The target is an archaeal peptidyl-tRNA hydrolase: MSELKQVILVNMELGMSRGKIAAQVAHAAVEASLLSINRKEFSEWRKRGMKKIVLKCPDLKILLETHREAKREKLITYLVTDAGRTEIPSGSKTALAIGPDTPIKIDKVTKDFKFL

The starting design is a 76-residue minibinder: GIENMTEDEYGRELWMLDARAQSDDPEERREGRRRAREVFRAFARHLEEHGAEPGYIAEQKRDFEMYLEVLEEEDQ

Structure prediction before any mutation:
């Protein structure tokens, strides 16, 4: 069994501070994991160390297209909306979590993004 | 009522509706998406009433519609 992973894309267009990014990534990871809770991929991922990869995504258009591609591959996804308050416009889409799942499926969708 | 909310309150409502709109329960997804449209329309009116740039408002509307289109495609 390949090393399972969860990938989280961050919308770099928004110019979020490091702390904001960390919070958005954490939220994305929680929600995608909750959606995955009853899948064997989640159970194996959790047993094997819960590998997470955080990547840069240039803008909303690419973030949403990547979501579309992930769904075609039958991957679990979660798109994060910012609750507002300060730094960025209320309702902004800040992050996309994908998986956890096998590298074979996830890499098809995420191979062209750079590490955060 | 969803009138007379602040911009932050609209953002918070949209944030809370994310989980519903992306739920693995089809009824929750449908209702979450329906409600998100209602809240977003009120938010767009709020922006207009408070003098936001027309180009900014148009961009927010376009982005919101792209988001919902992507979510709704997965149910096709």
């Amino acid at each position: 069994m390949s090393e399972l992973k969860q990938v989280i894309l961050v919308n770099m267009e928004l110019g979020m501070s490091r702390g904001k990014i960390a919070a958005q990534v954490a939220h994305a990871a929680v929600e995608a994991s909750l959606l995955s809770i009853n899948r064997k991929e989640f159970s194996e991922w959790r047993k094997r160390g819960m590998k997470k990869i955080v990547l840069k995504c240039p803008d909303l258009k690419i973030l949403l297209e990547t979501h579309r591609e992930a769904k075609r591959e039958k991957l679990i996804t979660y798109l994060v909306t910012d609750a507002g308050r300060t730094e960025i416009p209320s309702g902004s889409k800040t992050a996309l979590a994908i998986g956890p799942d096998t590298p074979i499926k996830i890499d098809k969708v995420t191979k062209d993004f750079k590490f955060l | 009522g969803i009138e007379n909310m602040t911009e932050d309150e609209y953002g918070r409502e949209l944030w809370m509706l994310d989980a519903r709109a992306q739920s693995d329960d089809p009824e929750e997804r449908r209702e979450g998406r329906r409600r998100a449209r209602e809240v977003f329309r009120a938010f767009a009116r709020h922006l207009e009433e408070h003098g936001a740039e027309p180009g900014y408002i148009a961009e927010q509307k376009r982005d919101f519609e792209m988001y919902l289109e992507v979510l709704e495609e997965e149910d096709q």

The site combines a target strand and loops, including Y78, L79, T81, A83 and S90, with a helical face bearing L60, L64, H67, R68 and K71. The binder's first helix lies along the strand and loops, while its third covers the helical face. Nothing here is measured; every structure and outcome is a computed prediction.

Each trial mutates the current lead, initially the starting design, and is judged against it.

Problem: Is Q22V/D24Y predicted to be better, worse or a tie?

Solution: Much worse. Binder Q22, in the first helix, rests against target Y78 and L79 and hydrogen-bonds to the L79 backbone, while loop residue D24 only grazes target L35. Valine cannot make that side-chain bond, a plausible cost, but the variant has no reliable placement in which to check.

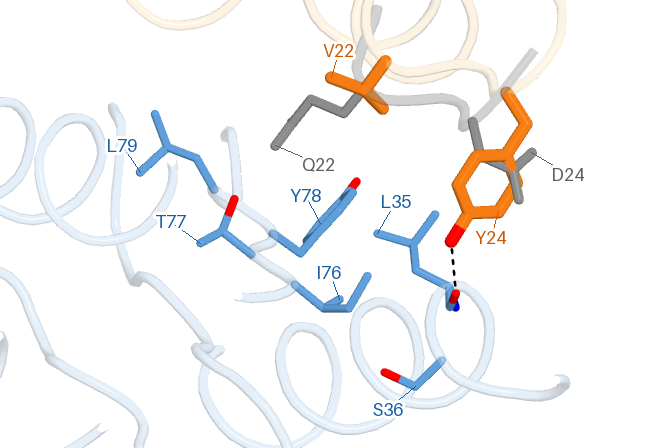
Q22V/D24Y near target L35, Y78 and L79, with old side chains gray, new ones orange and target residues blue. Dashes in these pictures mark polar contacts in a single prediction; the discussion ignores those that don't recur across predictions.

Problem: Is the modelled effect of E7V/Q60Y on affinity enhancing, neutral or detrimental?

Solution: Strongly detrimental. Binder E7, early in the first helix, bonds through its backbone to target S90, which Q60 in the third helix merely brushes. Both replacements put greasier groups near this polar residue, but with no trustworthy pose the cause stays open.

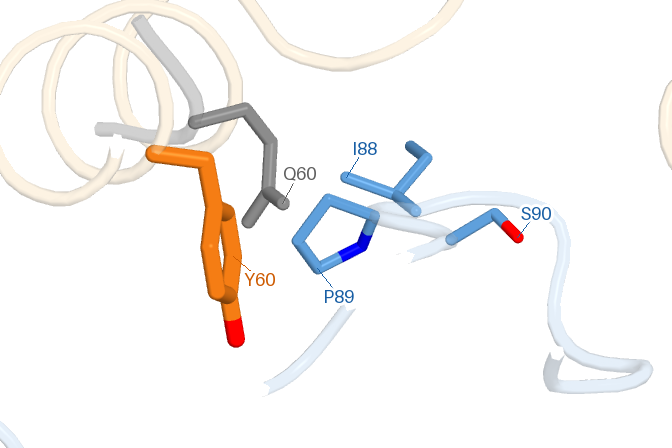
Q60Y beside target I88, P89 and S90.

Problem: If the binder carries W15A/D18I, does its predicted binding get stronger?

Solution: No, it weakens sharply. In the first helix, W15 covers target H27, D82 and A83, and D18 hydrogen-bonds to target T81. The mutations remove a large ring and a polar partner together, and the model cannot place the variant with confidence. Either loss could matter.

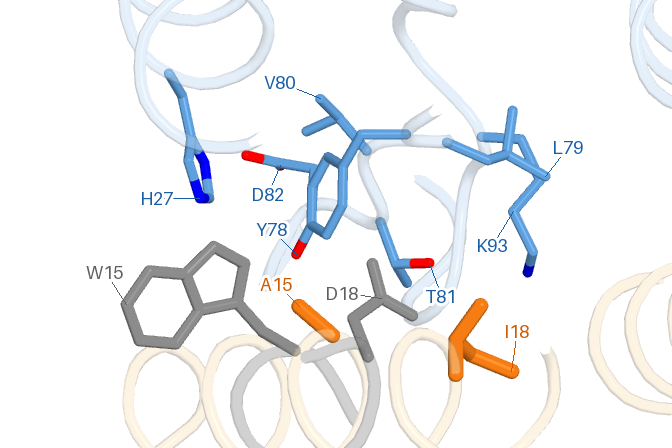
W15A/D18I near target H27, T81, D82 and K93.

Problem: Should we expect L14A/D24N to keep, gain or lose binding?

Solution: It is likely to gain. Position 14, in the first helix, only skims target T81 as either leucine or alanine. N24, however, now hydrogen-bonds to the backbone of target L35, perhaps because an amide can donate a bond where aspartate cannot. Binder E73 also gains a salt bridge to target R72, so the credit is uncertain. This variant becomes the current lead.

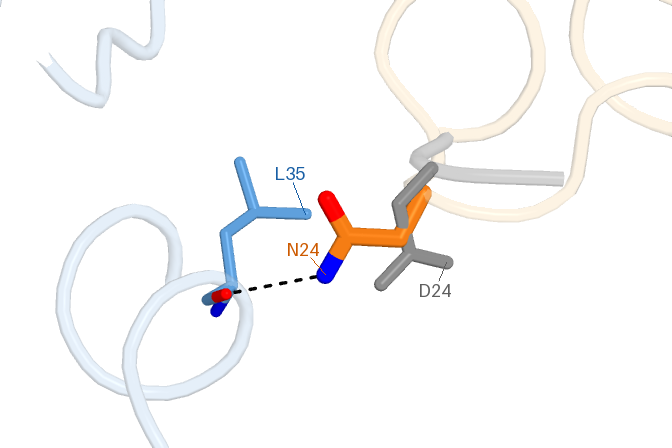
D24N beside target L35.

Problem: Which predicted tag fits W15P/L68M: better, worse or tie?

Solution: Better. P15 gives up tryptophan's contact with target H27 but nestles against T81 and A83, and binder Y10 gains contact with target G91. Position 68, in the third helix, has no lasting contact in either form. Proline often disrupts helices, yet here its compact ring may fit closely against the target. Both mutations join the current lead.

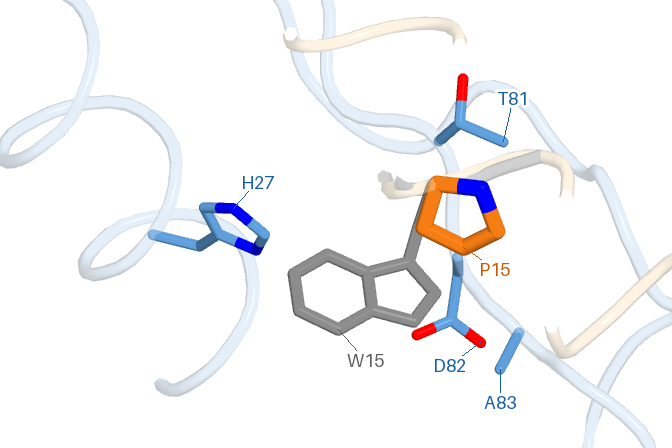
W15P near target H27, T81, D82 and A83.

Problem: How would you classify the computed effect of A19R/Y67M on affinity?

Solution: Enhancing. A19, in the first helix, hardly reaches target Y78, whereas the long arginine lies against both Y78 and E31. In the third helix, M67 retains tyrosine's contacts with target L79 and K93, though not L64 in this model. Added reach at 19 and flexibility at 67 could each help, and both are carried forward.

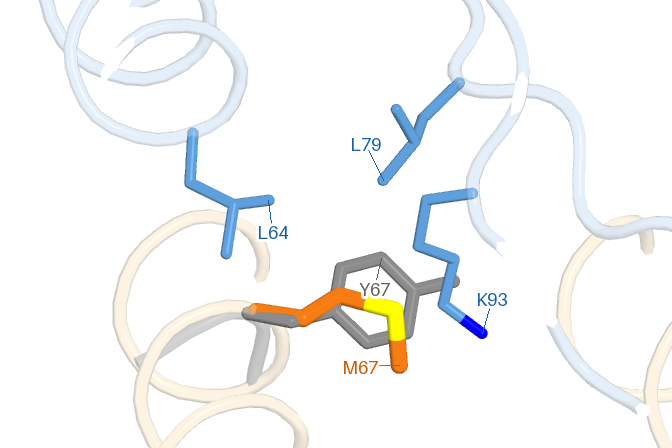
Y67M among target L64, L79 and K93.

Problem: Would M5L/D18S strengthen predicted binding?

Solution: No, it stays about the same. Loop position 5 remains away from the interface. S18 loses aspartate's salt bridge to target K93 but still touches and hydrogen-bonds to T81, suggesting that a small polar group suffices without the charge. The current lead is unchanged.

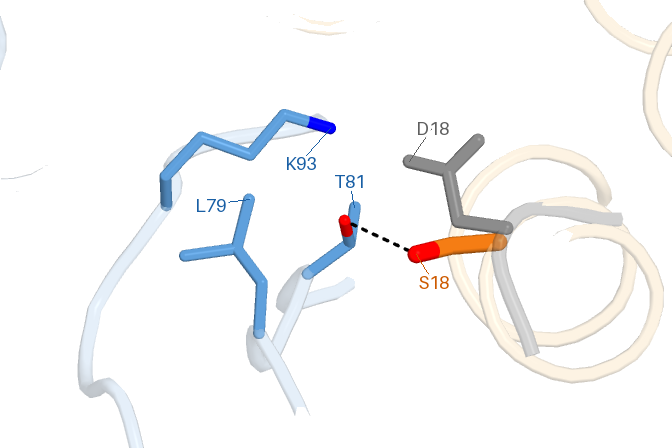
D18S near target L79, T81 and K93.

Problem: Is T6S/R33Y expected to keep, gain or lose binding?

Solution: A gain is expected. Neither loop position 6 nor position 33 in the second helix touches the target consistently, before or after, and binder E74 even loses some packing against target K71. The contacts do not explain the improvement. The variant becomes the current lead.

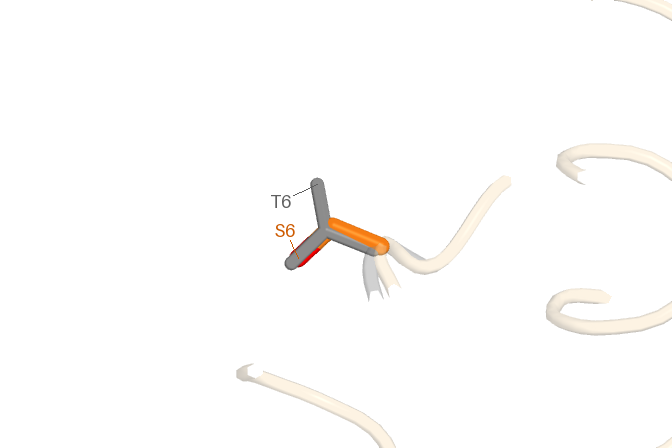
T6S, with no target residue close enough to draw.

Problem: Tag the prediction for G11V/N24D: better, worse or tie?

Solution: Far worse. G11, in the first helix, sits lightly against target A83 and S90. Valine presses on A83 and G84, while binder E7 and Y10 lose their earlier contacts with S90, although E7 forms a different bond there. The extra bulk may dislodge this end of the helix. D24 also forfeits the bond to the target L35 backbone.

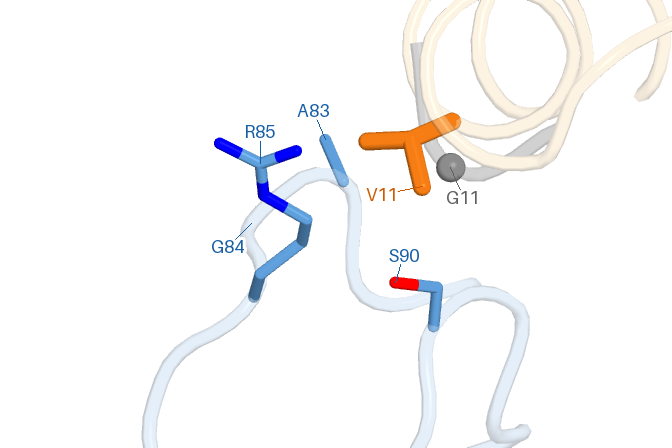
G11V near target A83, G84, R85 and S90.

Problem: In the model, is G11V/Q22Y enhancing, neutral or detrimental for affinity?

Solution: Severely detrimental. The binder shifts: V11 meets target T81, D82 and A83, and Y22 leaves the strand for target L64, H67, R68 and K71. Binder E7 and Y10 again lose contacts with target S90. That repeated loss casts suspicion on valine at 11, though Y22 also abandons the bond to the target L79 backbone.

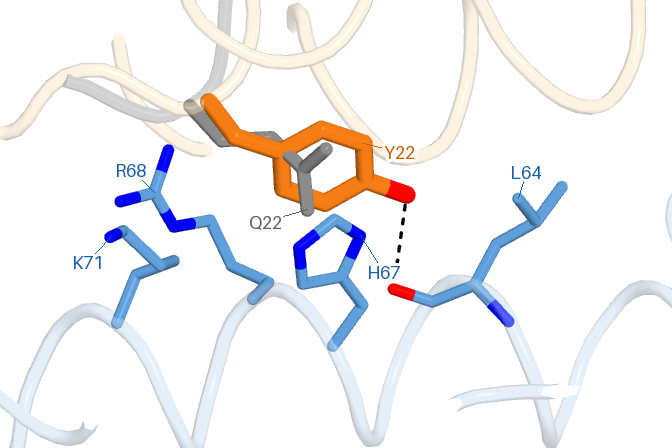
Q22Y near target L64, H67, R68 and K71, with the two designs superimposed.

Problem: With R12S/A14T, is the binder predicted to hold on more tightly?

Solution: No, much more weakly, and no dependable pose emerges. In the current lead, R12 has no persistent target contact and A14 only skims T81, so the contacts offer little explanation. Serine and threonine both favor helices less than the residues they replace, which might unsettle the first helix.

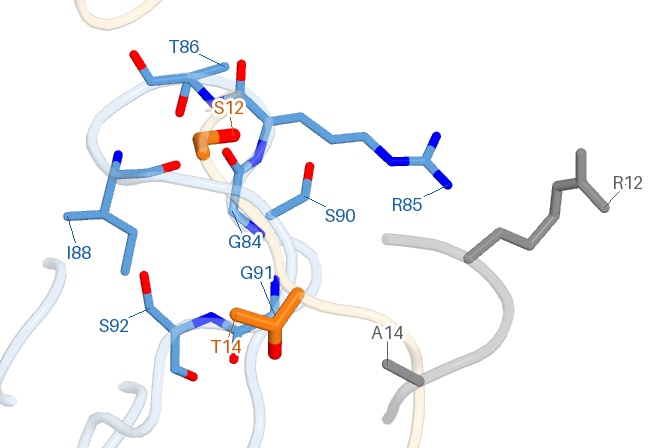
R12S/A14T near target G84, R85, S90 and G91, with the two designs superimposed.

Problem: What is the forecast for N24W/E69W: binding kept, gained or lost?

Solution: Binding is likely to fall. W24 leans on target L35 in place of bonding to its backbone, and W69, in the third helix, leans on target R68 in place of forming a salt bridge. Large rings appear to be poor substitutes for these polar links, taken together.

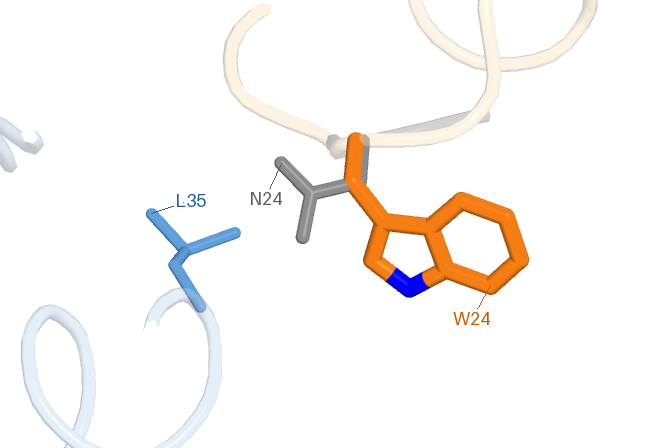
N24W beside target L35.

Problem: Does D8N/E73F come out better, worse or tied in the prediction?

Solution: Much worse, with no convincing placement. D8, in the first helix, only brushes target R85, but E73, in the third, forms salt bridges with target R68 and R72. Both mutations remove negative charge near arginines, and the loss at 73 seems the likelier cause.

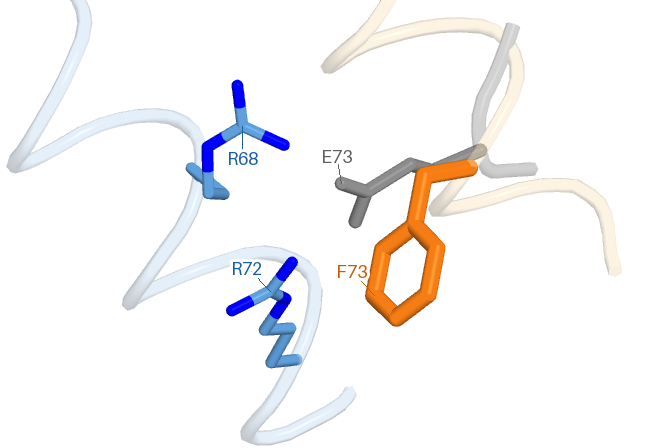
E73F near target R68 and R72, with the two designs superimposed.

Problem: Would you class E69L/E74R as enhancing, neutral or detrimental for predicted affinity?

Solution: Detrimental. Both third-helix glutamates lose their salt bridges: L69 no longer engages target R68, and R74 scarcely reaches target K71. This face is positively charged, so removing one acid and turning another into a base probably reduces the attraction.

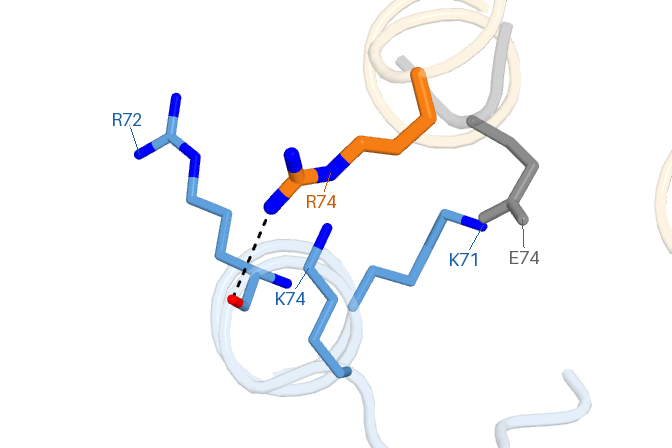
E74R near target K71, R72 and K74.

Problem: If the binder carries R19W/M67I, does modelled binding strengthen?

Solution: No, it drops steeply. W19 fails to keep arginine's contacts with target E31 and Y78. M67 touches target L64, L79 and K93 in the current lead, and I67 keeps the leucines but loses K93. Binder E7 also lets go of target S90. These stiffer side chains may fit less readily than the flexible ones they replace.

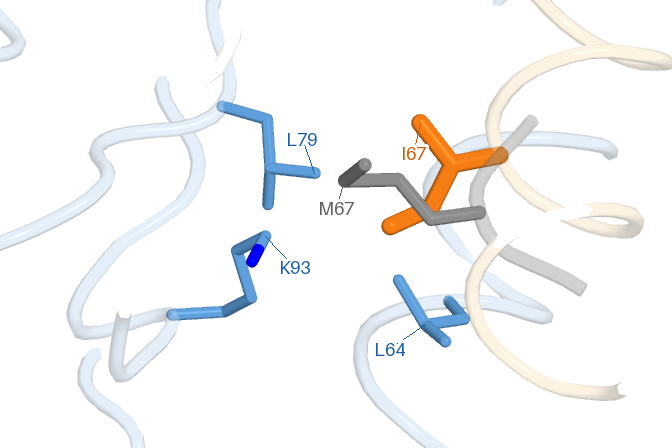
M67I among target L64, L79 and K93.

Problem: Is E7K/L71Q likely to keep, gain or lose predicted binding?

Solution: It loses a great deal. K7 retains its own backbone bond to target S90, but loses glutamate's packing there and its bond to the S90 backbone. Lysine's side chain cannot accept a hydrogen bond, which may be why. Position 71, in the third helix, stays only loosely in touch with target H67 and K71.

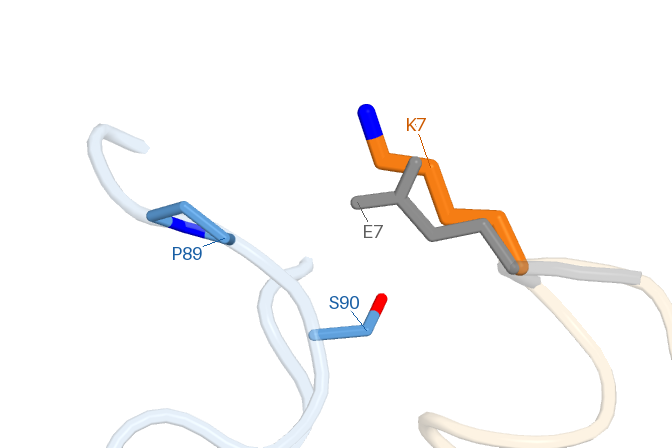
E7K beside target P89 and S90.

Problem: Better, worse or tie: what is the prediction for Y10S/R12E?

Solution: Far worse, and the binder's placement is uncertain. Y10, in the first helix, lies over target S90 and G91, a surface serine is probably too small to cover. Yet both trials that replace binder R12 fare badly, so it may matter despite lacking a stable contact.

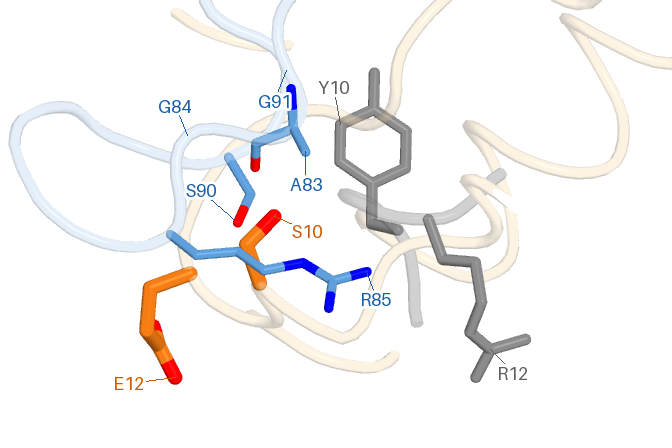
Y10S/R12E near target A83, R85, S90 and G91, with the two designs superimposed.

Problem: How should the computed effect of P15Q/E73H on affinity be classified?

Solution: Strongly detrimental. Q15 trades contact with target D82 for H27 and adds a bond to the T81 backbone, while H73 loses the salt bridges to target R68 and R72. Binder Y10 also slips off target S90. Together with D8N/E73F, this suggests a need for an acid at 73, without clearing Q15.

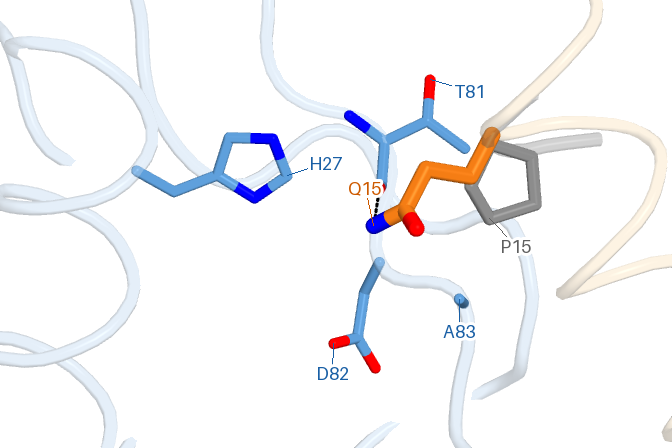
P15Q near target H27, T81, D82 and A83.

Problem: Would A14Q/M67Y make predicted binding stronger?

Solution: No, it weakens instead. Q14 settles against target T81, and Y67 touches the same target L64, L79 and K93 as methionine. Meanwhile, binder P15 loses target T81, R19 loses Y78 and M66 loses E65, although R19 gains a salt bridge to E31. The larger side chains may displace their neighbors, so the current lead stands.

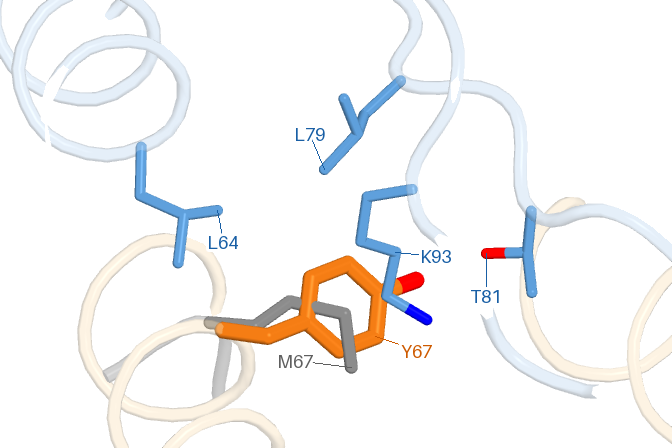
M67Y near target L64, L79, T81 and K93.

The best design overall carries T6S/L14A/W15P/A19R/D24N/R33Y/Y67M/L68M. It is predicted to bind far better than the start, with a confidently modelled interface: GIENMSEDEYGREAPMLDRRAQSNDPEERREGYRRAREVFRAFARHLEEHGAEPGYIAEQKRDFEMMMEVLEEEDQ

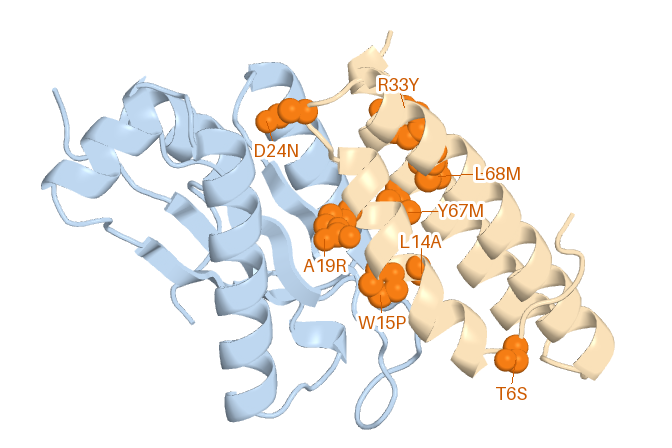
The final complex, with the target pale blue, the binder pale orange and side chains that differ from the start as orange spheres.

What does this target want? Because the mutations come in pairs, each preference is an inference. Along the target's strand and loops, the predictions favor glutamate at binder position 7 and tyrosine at 10 against S90, with glycine at 11, alanine at 14 and proline at 15 allowing a close approach. Position 18 suits a small hydrogen-bonding partner for target T81, either aspartate or serine. Binder R19 reaches target E31 and Y78, while the amides of binder Q22 and N24 bond to the backbones of target L79 and L35.

In the binder's third helix, the predictions favor flexible methionine at 67 against target L64, L79 and K93, with D63, M66 and V70 covering the helical face. Glutamates at 69, 73 and 74 complement target R68, R72 and K71.

The predictions argue against adding bulk at binder positions 11 and 14, swapping polar links for aromatic rings, and removing or reversing the third helix's acids. They also favor keeping binder R12, S6 and Y33, whose value the final contacts leave unexplained.